Q: The target is a DUF5082 domain-containing protein: MSEVSNLRSQIAQVDQKVQSLRSALTKVQGVDLKIDDVMEGYEKLHVFGTKYDEQRLQESKVIVEGKEDLDKTYKQATMDAISAEIMRLEAERRSLDTQLTNAIAREEYEKIDKKKSRR

The starting minibinder is: DRGSPAGLYRKLLSEGVSEEIAQRIVRRVSDAHAETVARFIKRRRGGRPLSEEEIREIARRLKEEMKEGMFESPEAQERFLRRVEEVLRQ

The two are predicted to dock like this:
């Protein structure tokens, strides 16, 4: 099949991927994302400090602050990662657009050449 | 909903994101997660250097406390722990 048909198909696939990512990004933007699983283990890491009462009060503050920072990082990292993929795909789409333009022109010249060679 | 890399992976797939793209996104998020965890551990220790023994023990304890199915694969879990270790070294 033609180069034009293949390029149109590739562009449609890229557009579909971008649409799915934009939908995912919108859903992430509209919710509070929280990440709890590793922080549960982190709370149990007394770890490489001390076990005294004064230290436990400081540990509680660090753990609470750590959970808040993790939630912010998780949501922001998710949004940034999705956005980066969108940007990569949009660059691919621009490249495919250029290729498509060139392929269309090439096919038109081939049609003109065939008409000339008939009579 | 769930704040796990595996949960994010499944959510992206449900939105029609390809496995390849979903994996790239989740790896980037998992790295950021590991870096944040490692920085909190370093902050709790007052910024003191950690020995290789201490770093390995921290990674072992994190692995023990992780829930089943937190990562989309054993390779993803290992990647997370390796990133934690890297940040703890510096």

A: Every structure and binding effect here is computed rather than measured, and may be mistaken.

Q: What does R2H/I21W do? Binder Arg2 grazes target Lys34 and Asp37, while Ile21 in helix 2 rests against target Lys17, Leu21, Glu85 and Leu89.

A: Predicted binding is greatly reduced, and the start remains the baseline. No reliable pose emerges. Tryptophan may be too bulky here, but neither replacement can be singled out.

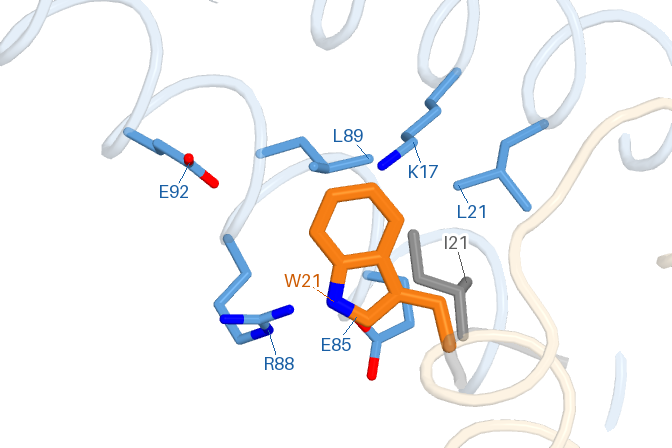
I21W near target Lys17, Leu21, Glu85 and Leu89, with the old side chain gray, the new one orange and target residues blue. Only one of the repeated predictions is pictured each time, with dashes for its possible hydrogen bonds; a bond that most other predictions lack is treated as absent in the text.

Q: And T36Y? Binder Thr36, in helix 2, touches target Leu70.

A: Predicted binding is essentially unchanged, so threonine stays. Tyrosine keeps that contact, reaches target Asp69 and hydrogen-bonds to the Gly66 backbone, without evident benefit.

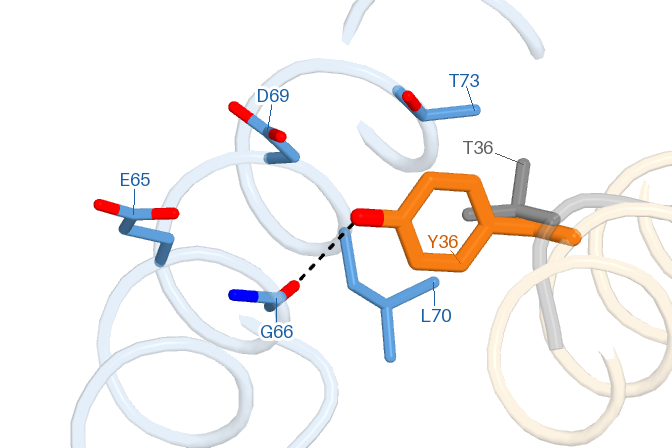
T36Y beside target Gly66, Asp69 and Leu70.

Q: Further along helix 2, Arg44 touches target His46 and forms a salt bridge with Glu59. What about R44M?

A: This variant is expected to be a stronger binder and becomes the baseline. Methionine trades the salt bridge for contact with target Ile63. Perhaps an uncharged residue suits this partly nonpolar surface better.

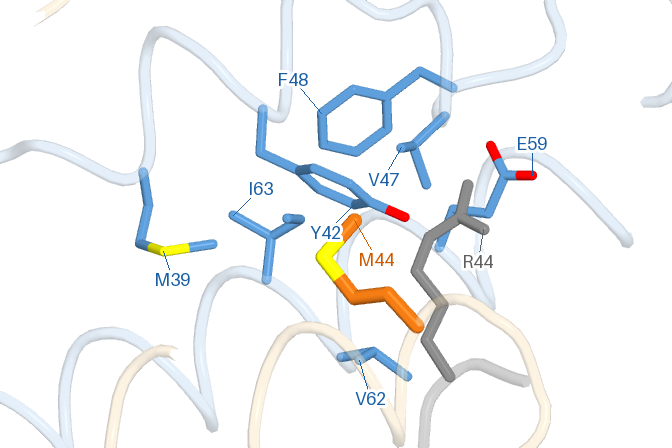
R44M among target Tyr42, Glu59, Val62 and Ile63.

Q: What happens with F40R, where the helix 2 phenylalanine lies against target Gly66?

A: Predicted binding stays about level, and the baseline stands. Arginine retains that contact, touches target Met39 and forms a salt bridge with Asp37. The cost of stripping water from the charges may cancel the gain.

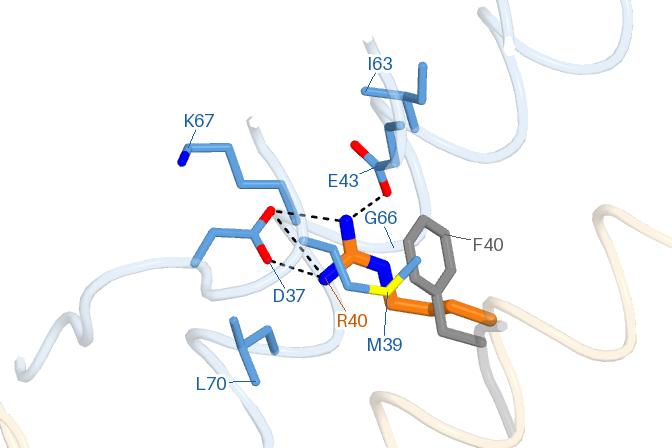
F40R with target Asp37, Met39 and Gly66.

Q: Its binder neighbor Ile41 has no consistent target contact in the baseline. How does I41F fare?

A: It leaves predicted binding about the same and is not kept. The ring reaches target Tyr42 and Leu45, but binder Glu65 loses its salt bridge to target Lys44, possibly offsetting the added packing.

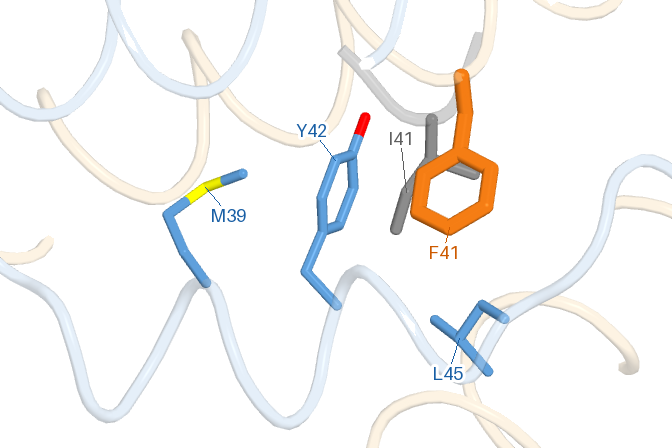
I41F near target Met39, Tyr42 and Leu45.

Q: And V29L? Val29, in helix 2, sits against target Tyr74 and Thr78.

A: It is predicted to destabilize the complex severely, so valine stays. Leucine touches target Tyr74 and Ala77, and binder Val17 loses contact with target Ser20. The site probably has little room for a longer side chain.

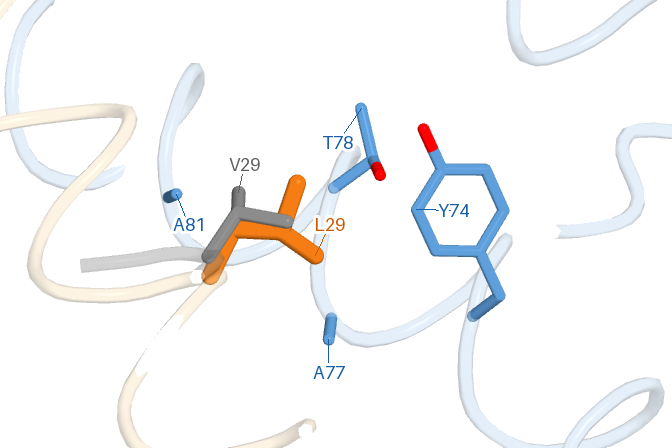
V29L facing target Tyr74, Ala77 and Thr78.

Q: One helical turn on, binder Ala32 only brushes target Thr73 and Ala77. What does A32M do?

A: Predicted binding is reduced, and alanine is retained. Methionine settles against target Ala77, so the contacts do not explain the loss. Restraining a flexible side chain may cost more than it returns.

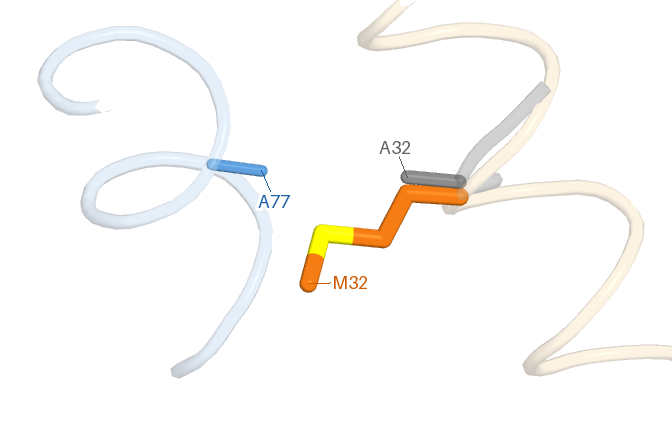
A32M beside target Ala77.

Q: What about R2S/E15R? The binder's loop residue Arg2 grazes target Lys34 and Asp36. Glu15, in helix 1, hydrogen-bonds to target Ser20 and Ser23 and forms a salt bridge with Lys27.

A: The variant is expected to be a weaker binder and is dropped. Ser2 gains a backbone hydrogen bond to target Tyr74. Arg15 loses the Ser23 bond and the salt bridge, placing positive charge beside Lys27. Repulsion is a plausible cause, though the two effects are not separated.

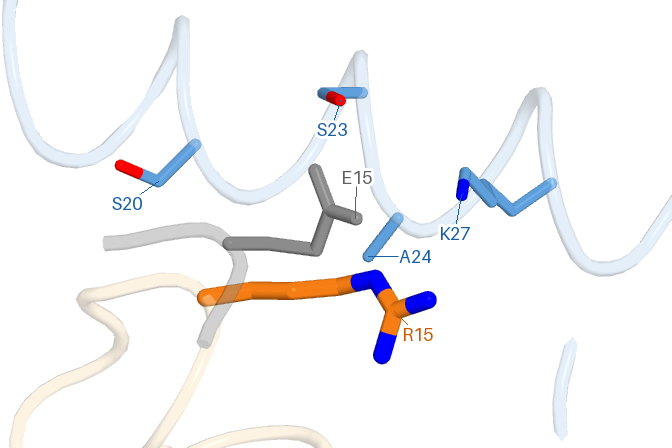
E15R with target Ser20, Ser23, Ala24 and Lys27.

Q: How does R24H/R61M compare? Arg24 in helix 2 forms a salt bridge with target Glu85, and Arg61 in helix 3 leans on target Leu45.

A: Predicted binding is sharply reduced, so both arginines stay. His24 scarcely reaches Glu85, and Met61 only skims target Lys44 and Leu45. The lost salt bridge, the looser packing or both could be responsible.

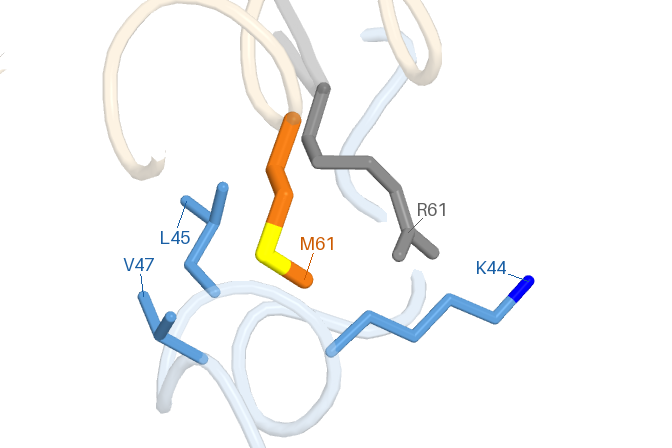
R61M near target Lys44, Leu45 and Val47.

Q: Binder Gly3, in a loop, shares a backbone hydrogen bond with target Lys34. What follows from G3P?

A: The replacement is predicted to destabilize the complex and is set aside. Proline still touches Lys34, but the hydrogen bond disappears. Its rigid ring and missing amide hydrogen probably hinder backbone pairing.

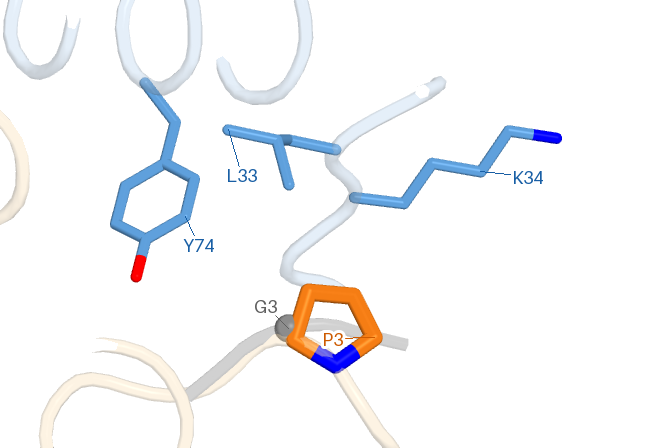
G3P beside target Leu33, Lys34 and Tyr74.

Q: And K11F? Lys11, in helix 1, sits close to target Lys27.

A: Predicted binding is improved, and K11F joins R44M in the baseline. The ring lies against target Ala24, Lys27 and Val28, while binder Arg45, Arg61 and Leu62 gain contacts with target Phe48. Exchanging charge repulsion for nonpolar packing likely helps.

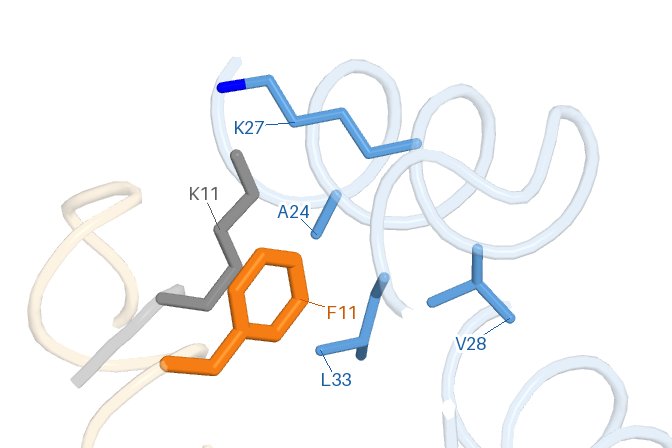
K11F among target Ala24, Lys27 and Val28.

Q: What does F11D/R24K do to that phenylalanine patch and to binder Arg24's pairing with target Glu85?

A: A much weaker binder is expected, so the baseline holds. Asp11 makes no lasting target contact, whereas Lys24 preserves the salt bridge. That suggests losing the ring matters, although lysine may contribute too.

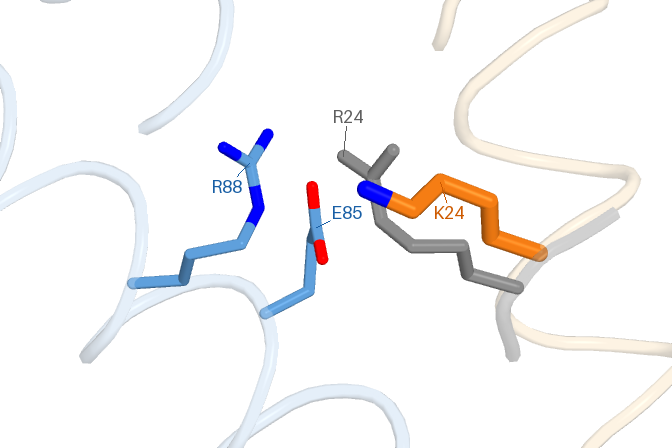
R24K with target Glu85 and Arg88.

Q: What about L8Y/I25W? Leu8 in helix 1 touches target Thr78, and Ile25 in helix 2 nestles among target Ala81, Ile82 and Glu85.

A: The pair is predicted to destabilize the complex greatly and is not kept. The bound arrangement is too uncertain to assign contacts. Either larger ring could crowd the target's helix.

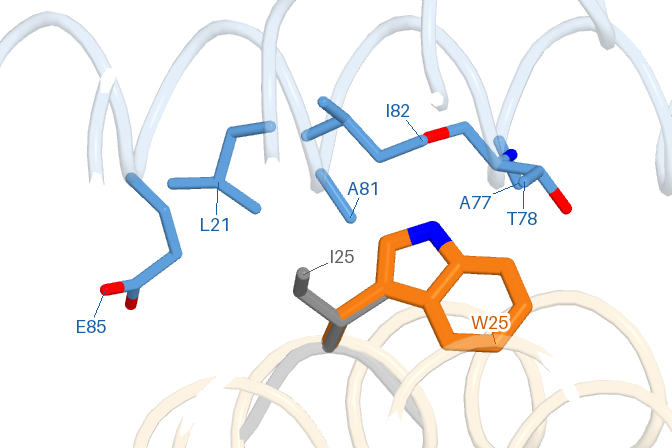
I25W, with the variant laid onto the baseline's pose, near target Ala81, Ile82 and Glu85.

Q: Binder Met44 now touches target His46 and Glu59. How does M44A fare?

A: Predicted binding is roughly unchanged, and methionine stays. Alanine hardly reaches target Glu59 and Val62, which suggests that the R44M gain comes more from removing arginine than from methionine's packing.

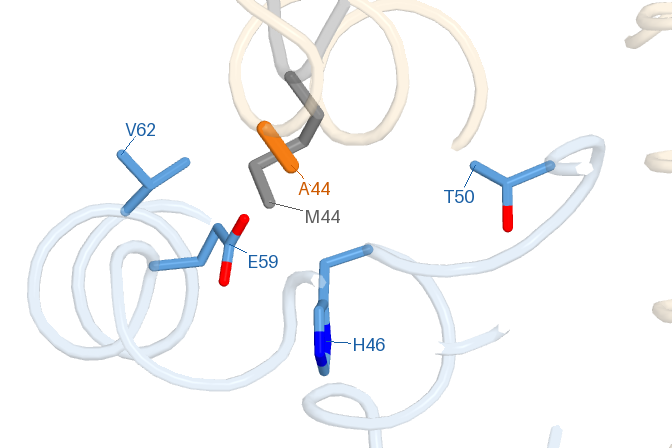
M44A near target His46, Glu59 and Val62.

Q: And M44H, starting from those same contacts?

A: It is expected to bind about as well as the baseline, which stands. Histidine meets target Tyr42, Phe48, Glu59 and Val62, while contacts elsewhere come and go. The position appears tolerant of different shapes.

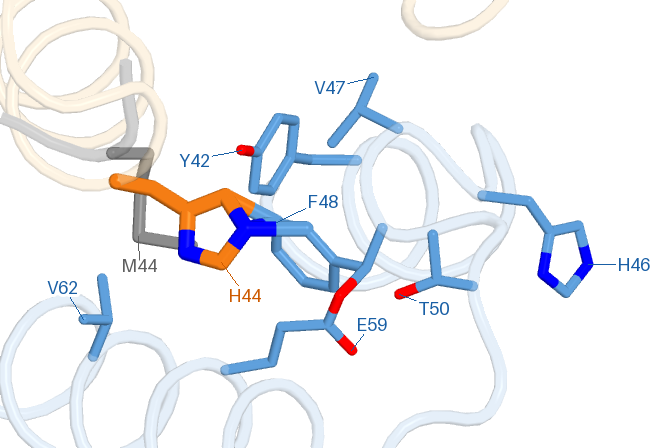
M44H among target Tyr42, Phe48, Glu59 and Val62.

Q: What happens with R2M/T36N? Binder Arg2 just brushes target Asp36, and binder Thr36 rests on target Leu70.

A: Together they are predicted to stabilize the complex, and both enter the baseline. Met2 touches target Val31 and makes a backbone hydrogen bond to Tyr74, while Asn36 hydrogen-bonds to target Thr73. Nonpolar packing and polar pairing may both help, but their shares are unknown.

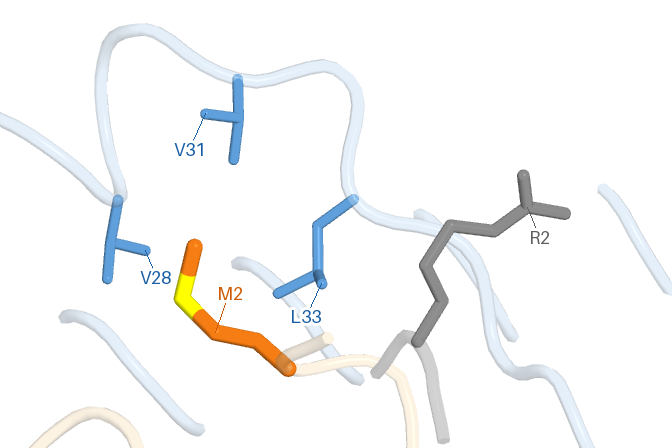
R2M, with the old binder laid onto the new pose, near target Val28, Val31 and Leu33.

Q: Which variant ranks highest overall?

A: R2M/K11F/T36N/R44M, expected to be a much stronger binder than the start: DMGSPAGLYRFLLSEGVSEEIAQRIVRRVSDAHAENVARFIKRMRGGRPLSEEEIREIARRLKEEMKEGMFESPEAQERFLRRVEEVLRQ

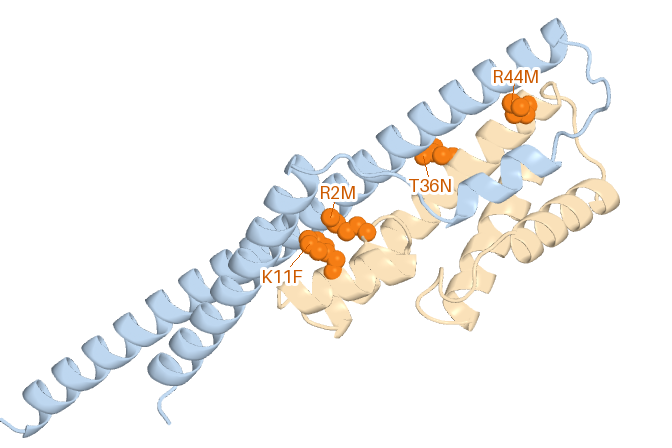
The whole final complex, with the target pale blue, the binder pale orange and side chains differing from the start as orange spheres.

Q: What does this target want from a binder?

A: The predictions favor compact nonpolar side chains at binder Leu8, Ile21, Ile25 and Val29, against the target surface around Leu21, Tyr74, Thr78 and Ile82. They also favor a nonpolar ring at binder position 11, facing target Ala24, Lys27 and Val28, and binder Met2 and Asn36 as a pair.

Among polar contacts, they favor keeping binder Gly3 for backbone pairing, and probably Glu15 and Arg24 opposite target Lys27 and Glu85, though that evidence comes from double replacements. Binder position 44 accepts methionine, alanine or histidine, while added contacts at 40 and 41 bring no clear predicted gain.

They argue against lengthening binder Val29 or Ala32, proline at 3 and arginine at 44. Less certainly, they discourage charge at 11, positive charge at 15 and large aromatic rings at 8, 21 and 25.